Fitting a nanobody to a helix and a strand edge

The site on this target, a DUF3293 domain-containing protein from Nitrosomonas, poses a mixed chemical problem. A helix presents small, aromatic and acidic side chains, and beside it runs a strand with exposed backbone groups. A binder has to cover the greasy patches while finding partners for the polar atoms among them. All structures and binding effects here are computed predictions, not measurements.

Target sequence: MPSTLSEELVGKYLAAQYQVWIDTSVVTLQIGCQSAPLAALLQATGNRSAVYVTACNPASEVATSQENQSAMARLYERLACYSNHIYRGTGIDPSGEWPAEESLLALGIDLSIAKKIGDEFGQNAIVWIDSAAIPHLVLLC

Starting nanobody: DVQLQESGGGLVQAGGSLRLSCAASGSIANAFLMGWWRQAPGKEREFVARILSDGTIALADSVKGRFTISIDSAENTLALQMNRLKPEDTAVYYCFAFIRRDYWGQGTQVTVSS

Predicted starting complex, target first:
């Protein structure tokens, strides 16, 4: 039988650096750590939550660059149904075992909708950011 | 900061054509994707067409075969050619560009009379 998410994989998600471009700067988000720049962004845009999500490598299986680009465009289109503030991001594995993954940060998306979208794109997890700008790992499996 | 301005909207009879343009105040050469959305009165906005940086195009099923999207790099503009227009194409059409974040235009009205 295929296994559920391993402790090792969850540990990598927890340790990952979730980078996002805000204006001319890269902001690094980490699970459990408040982000002052993201808190300022949420306040400035009138939003109380955000989701950080990728469409790359569904189910943690490596996909081609073109497949990932197409999936990321579809992810943007789905998020844009619910958010007017969407930013480019990159998920970084500090161990170097995984290549960097293009990601999107979307402000003002309901958690239930964010989970549904992550499921639609075959993701094992999403990162939910609360009103205090603290990122939370949300497992979808 | 990029500003987008749509033009080319108007009133047209069913079966007619319109060409929308979207002028950008900053460079769009490095946009990850650009495109058009539309919103009819009382409806949620809906995807119409997009083009990726590698030239790959996607169109909503409702407009395939009738609409064409293109970029004019020399004029820094995005265009939407709309042919065989139907009354159900009536909407405000918004240009968007996604570079490091998404940017949206103010919209241009397209009205297709029967």
């Amino acid at each position: 039988m295929p296994s559920t998410l391993s402790e090792e994989l969850v540990g990598k998600y927890l340790a990952a650096q979730y980078q996002v471009w805000i204006d001319t700067s890269v902001v690094t988000l980490q699970i459990g750590c408040q982000s002052a720049p993201l808190a300022a962004l949420l306040q400035a845009t009138g939003n109380r939550s955000a989701v950080y999500v990728t469409a790359c490598n569904p189910a943690s299986e490596v996909a081609t660059s073109q497949e990932n680009q197409s999936a990321m465009a579809r992810l943007y289109e789905r998020l844009a149904c619910y958010s007017n503030h969407i930013y480019r991001g990159t998920g970084i594995d500090p161990s170097g075992e995984w290549p960097a993954e293009e990601s999107l940060l979307a402000l003002g998306i309901d958690l239930s909708i964010a989970k549904k979208i992550g499921d639609e794109f075959g993701q094992n997890a999403i990162v939910w950011i609360d009103s205090a700008a603290i990122p939370h790992l949300v497992l979808l499996c | 900061d990029v500003q987008l301005q749509e033009s080319g909207g108007g009133l047209v009879q069913a079966g007619g054509s319109l060409r929308l343009s979207c002028a950008a105040s900053g460079s769009i050469a490095n946009a990850f994707l650009m495109g058009w959305w539309r919103q009819a009165p009382g409806k949620e906005r809906e995807f119409v067409a997009r083009i990726l940086s590698d030239g790959t195009i996607a169109l909503a099923d409702s407009v395939k075969g009738r609409f064409t999207i293109s970029i004019d790099s020399a004029e820094n503009t995005l265009a939407l050619q709309m042919n065989r227009l139907k009354p159900e194409d009536t909407a405000v059409y918004y240009c968007f560009a996604f570079i490091r974040r998404d940017y949206w235009g103010q919209g241009t009205q397209v009205t297709v009379s029967s």

Numbering is sequential along each chain, not by an antibody scheme. The binder's CDR1, CDR2 and framework meet the target helix from Q69 to C81, while CDR3 reaches from the target's Y76 across to the strand from H85 to R88. Each step makes a substitution in the binder's running best.

Let's begin with F98K. The binder's F98, in CDR3, lies between helix and strand against the target's Y76, I86, Y87, R88 and L104. The substitution is predicted to hurt binding badly, and no reliable pose emerges. Lysine probably suffers from bringing a positive charge into a largely nonpolar spot next to R88.

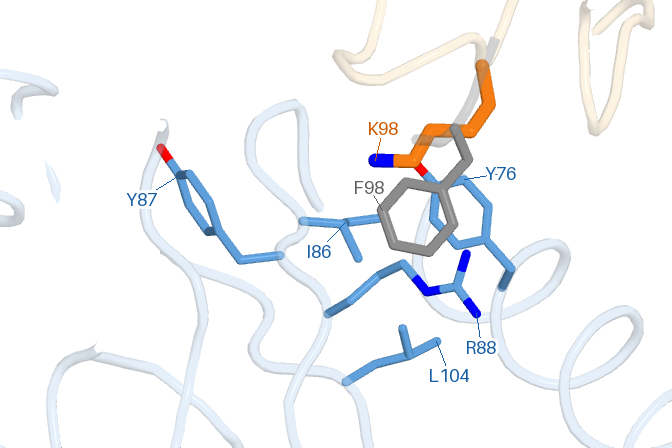
F98K beside target Y76, I86, Y87, R88 and L104, with the old side chain gray, the new one orange and target residues blue. The close-ups each come from a single predicted structure, whose polar contacts are dashed; the text goes by what most predictions agree on, which may be fewer bonds.

F98I replaces the same ring, with the same neighbors. The sequence containing it is predicted to bind far more loosely, again without a dependable pose. Being hydrophobic is apparently not enough; isoleucine branches right next to the backbone, which may be the wrong shape here.

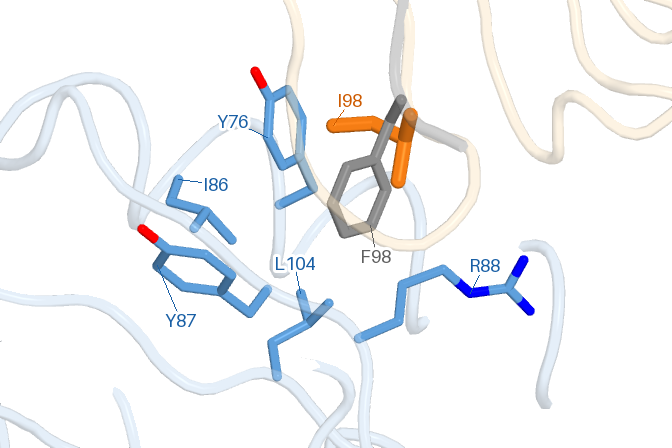
F98I among target Y76, I86, Y87, R88 and L104.

F96W enlarges a CDR3 ring that rests on the target's Y76. In the modelled complex, this variant binds less favorably than the running best. Tryptophan keeps that contact and adds a hydrogen bond to Y76, but the binder's R101 loses its hydrogen bond to target Y87. The larger ring may be awkward to accommodate.

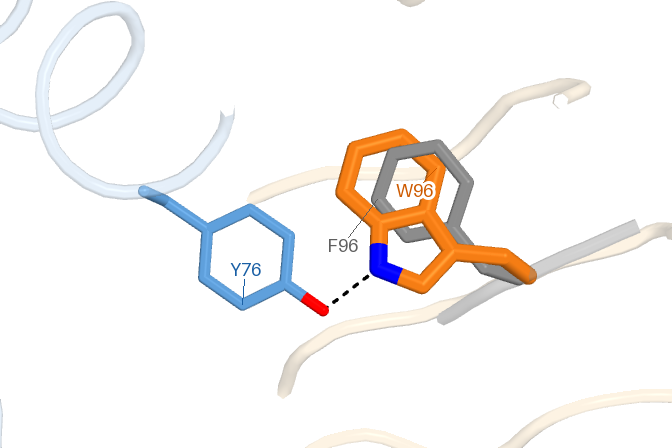
F96W next to target Y76.

R101Y changes that CDR3 arginine, which both lies against Y87 and hydrogen-bonds to it. Following the substitution, the complex shows severely impaired predicted binding. With no trustworthy pose, I can only infer that an aromatic ring cannot replace arginine's long, charged reach.

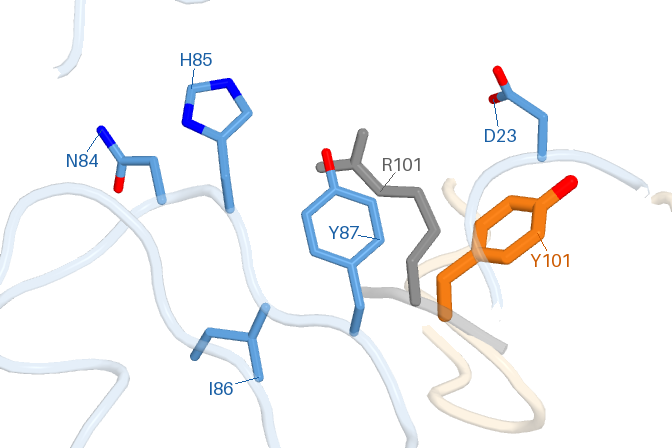
R101Y near target D23, N84, H85, I86 and Y87.

Now consider R101M, which replaces the same partner of Y87 with a flexible, neutral chain. It is expected to hurt binding greatly, and the model cannot place the binder with confidence. Methionine mimics arginine's stalk, so the missing guanidinium group is the likely problem.

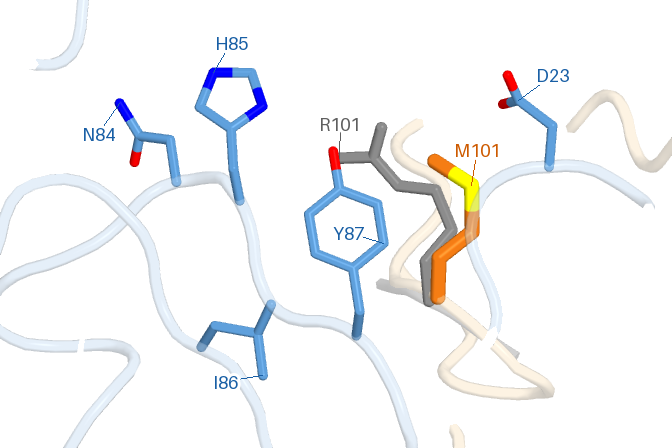
R101M with target D23, N84, H85, I86 and Y87.

D102H alters a CDR3 aspartate that touches and hydrogen-bonds to target Y76, and bonds to the I86 backbone through both its side chain and its main chain. The sequence containing it is predicted to bind more loosely. Histidine keeps the Y76 interactions and the main-chain bond, and leans on I86. However, the side-chain bond to I86 goes, as does the bond from the binder's R101 to Y87, suggesting that aspartate helps hold this loop against the strand.

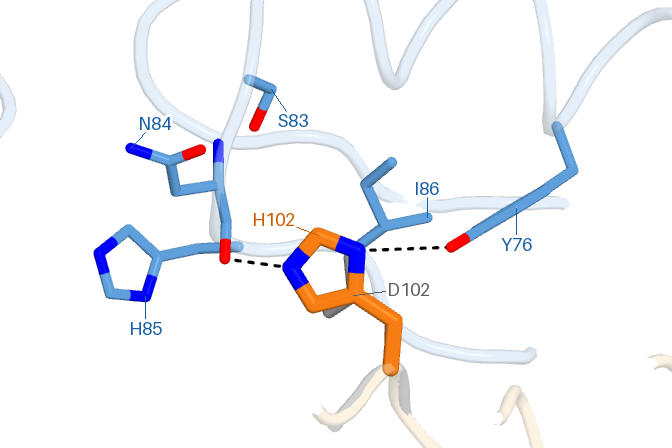
D102H beside target Y76, S83, N84, H85 and I86.

R101V puts a short, branched residue in place of the arginine that engages Y87. In the model, this variant binds far less favorably than the running best and finds no convincing pose. Like tyrosine and methionine, valine lacks the charged tip, which strengthens the case for that group.

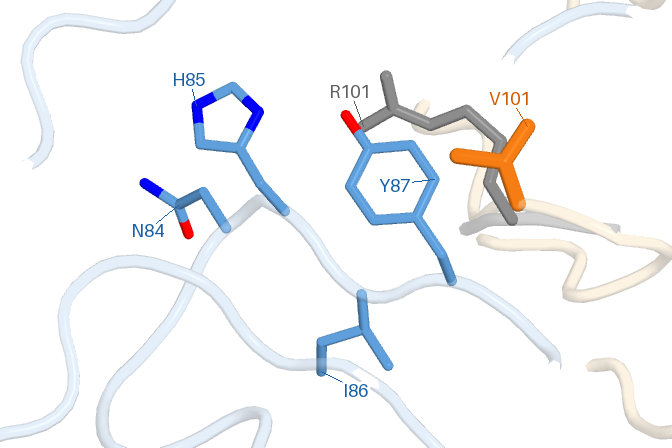
R101V near target N84, H85, I86 and Y87.

F98D brings an acid to where phenylalanine meets Y76, the strand and L104. Following this change, computed binding is sharply impaired and the pose is uncertain. Despite the target's R88 nearby, burying a carboxylate probably costs more than any attraction repays.

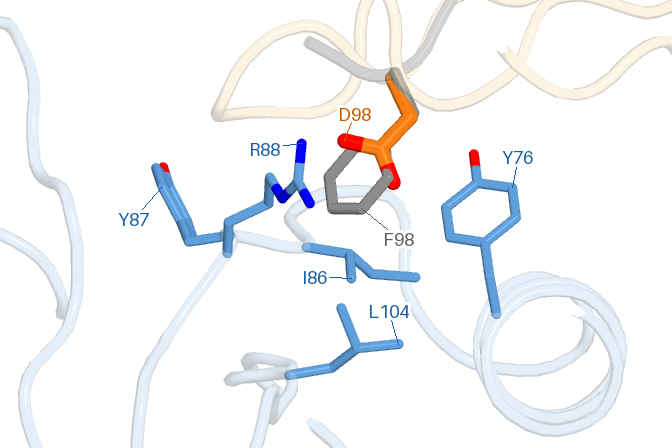
F98D, laid onto the earlier design's pose, with target Y76, I86, Y87, R88 and L104.

Let's look at M34Q, in CDR1, where methionine has no lasting contact with the target. It is predicted to help binding and becomes the running best. Glutamine makes no lasting contact either, and the binder's R50 stops packing against target E77. The contacts do not explain the gain, which may arise within the nanobody.

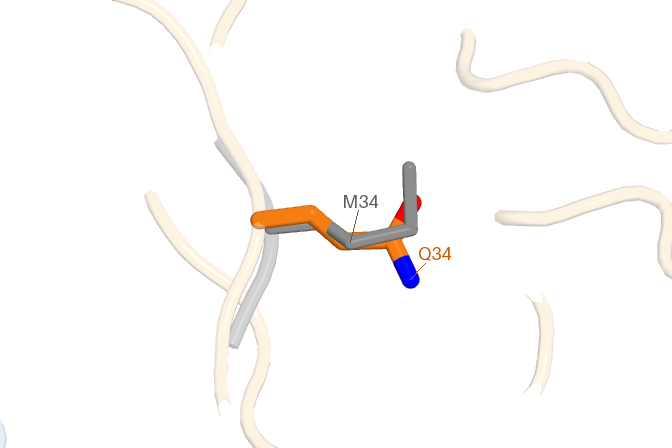
M34Q, with no target residue close enough to be drawn.

F32L shrinks a CDR1 ring that now touches the target's Q69, M72 and R88. The sequence containing it is expected to bind more loosely. Leucine reaches only M72, so the ring's breadth seems necessary to span helix and strand.

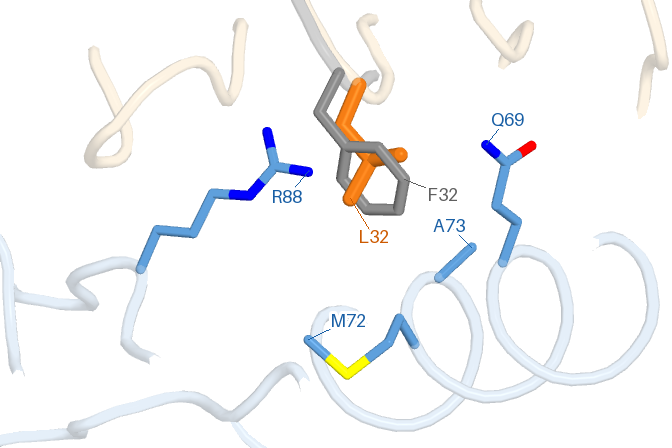
F32L among target Q69, M72, A73 and R88.

L52I reshapes a CDR2 side chain sitting on the target helix at Q69 and A73. In the modelled complex, this variant binds more favorably than the running best, and it is carried forward with M34Q. Isoleucine touches the same residues. Its branching may improve the fit or steady the loop, but the contacts alone cannot say.

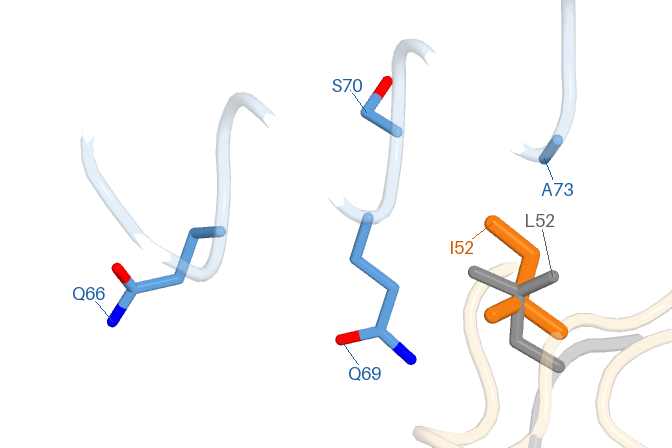
L52I beside target Q66, Q69, S70 and A73.

R50A truncates the CDR2 arginine that lies against target E77 and forms a salt bridge with it. Following this substitution, the complex shows greatly impaired predicted binding. The binder adopts a different pose, with the alanine merely grazing target A40. A side chain able to reach and engage E77 probably helps fix the orientation.

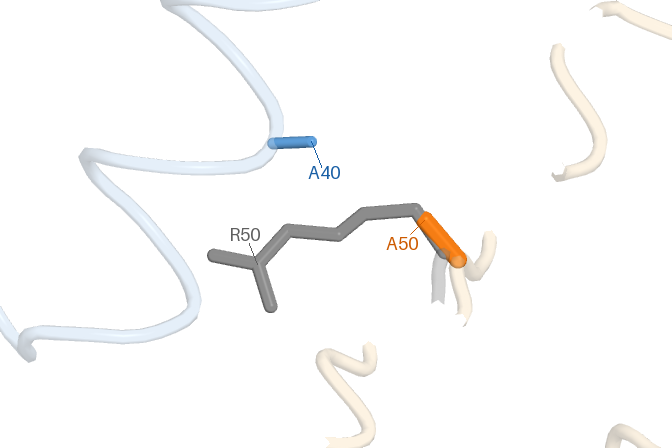
R50A near target A40, with the old binder laid onto the new pose.

Next, take D102F, replacing the aspartate that touches and hydrogen-bonds to both Y76 and I86. It is predicted to hurt binding severely, leaving no credible pose. Phenylalanine is bulky and, unlike histidine, offers no side-chain hydrogen bonds, which may explain why its penalty is larger.

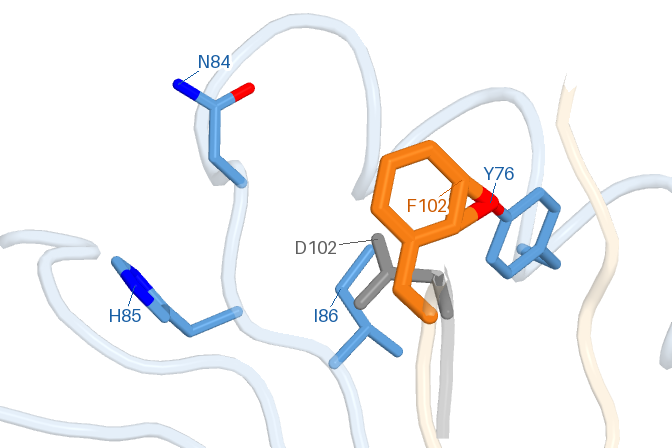
D102F with target Y76, N84, H85 and I86.

F98L returns to the ring lodged against Y76, I86, Y87, R88 and L104. The sequence containing it is predicted to bind more tightly and becomes the running best. Leucine retains only Y76 and R88, so added contact is not the explanation. It is uncharged, unlike lysine and aspartate, and branches farther out than isoleucine, which may let CDR3 settle more comfortably. Those variants were made before M34Q+L52I, though, so the comparison is imperfect.

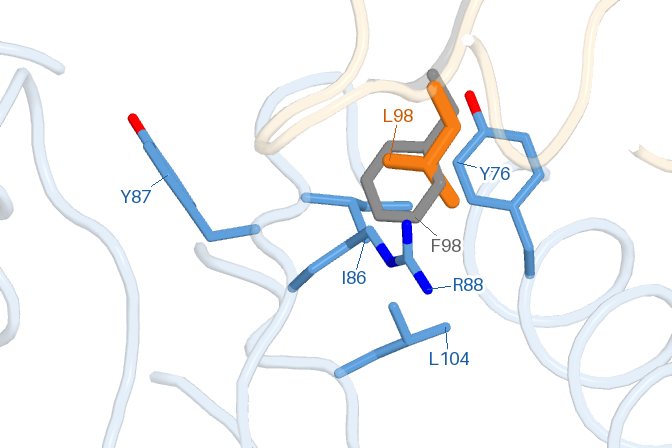
F98L among target Y76, I86, Y87, R88 and L104.

F96W comes up again, now with leucine at binder position 98 and with F96 still resting on Y76. In the model, the variant binds less favorably than the running best. Tryptophan again packs and hydrogen-bonds with Y76, this time with no contact lost elsewhere. The earlier loss at R101 is therefore unlikely to be the whole story, and bulk remains my guess.

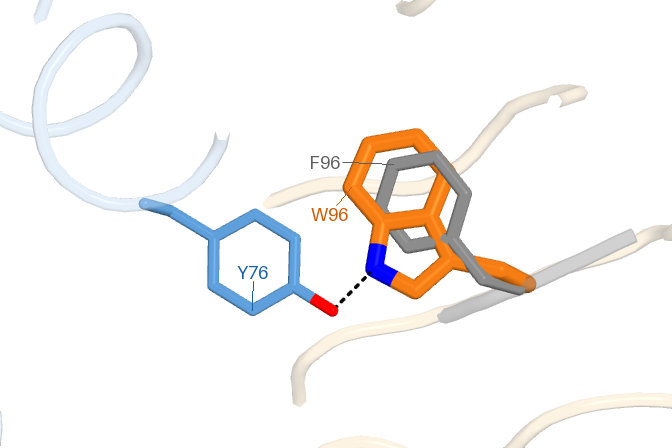
F96W against target Y76.

R50W exchanges the arginine salt-bridged to E77 for an indole. Following this change, predicted binding is about the same, and the running best keeps its arginine. Tryptophan hydrogen-bonds to E77 and covers both it and A73, while the binder's I52 loses touch with A73. Set against alanine, this suggests that a large hydrogen-bond donor can serve without a charge.

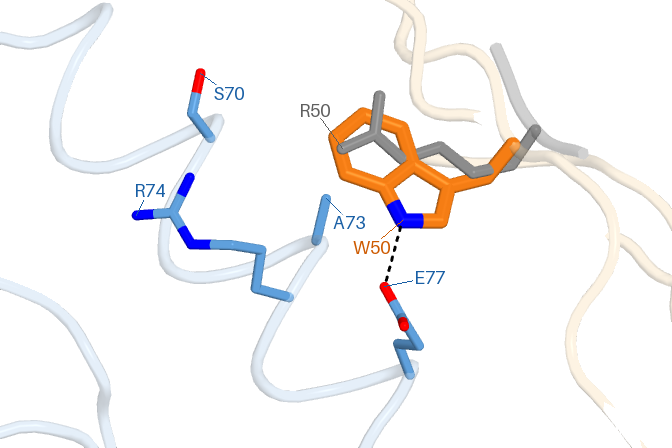
R50W beside target S70, A73, R74 and E77.

The best design overall carries M34Q+L52I+F98L. It has a confidently modelled interface and is predicted to bind far better than the start.

Final nanobody: DVQLQESGGGLVQAGGSLRLSCAASGSIANAFLQGWWRQAPGKEREFVARIISDGTIALADSVKGRFTISIDSAENTLALQMNRLKPEDTAVYYCFALIRRDYWGQGTQVTVSS

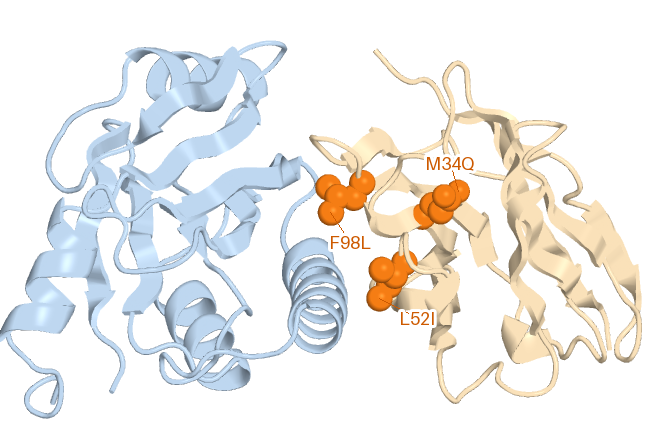
The whole final complex, with the target pale blue, the binder pale orange and side chains that differ from the start as orange spheres.

Along the target strand, the predictions favor precise polar partners: binder R101 against Y87, and D102 bridging Y76 and the I86 backbone. Around the target's Y76 they favor hydrophobic side chains of the right shape, with leucine at binder position 98 and phenylalanine at 96. Along the helix, they favor a broad ring at binder position 32, isoleucine at 52, and a large donor at 50, arginine or tryptophan, facing target E77. Glutamine is preferred to methionine at 34, without touching the target. The binder's L33, W37, R45, F47 and R100 also contribute contacts, but were never varied.

The predictions argue against charge or isoleucine at binder position 98, tryptophan at 96, neutral replacements at 101, rings at 102, and shrinking 32 to leucine or 50 to alanine. Here they favor a well-fitting side chain over one that simply touches more of the target.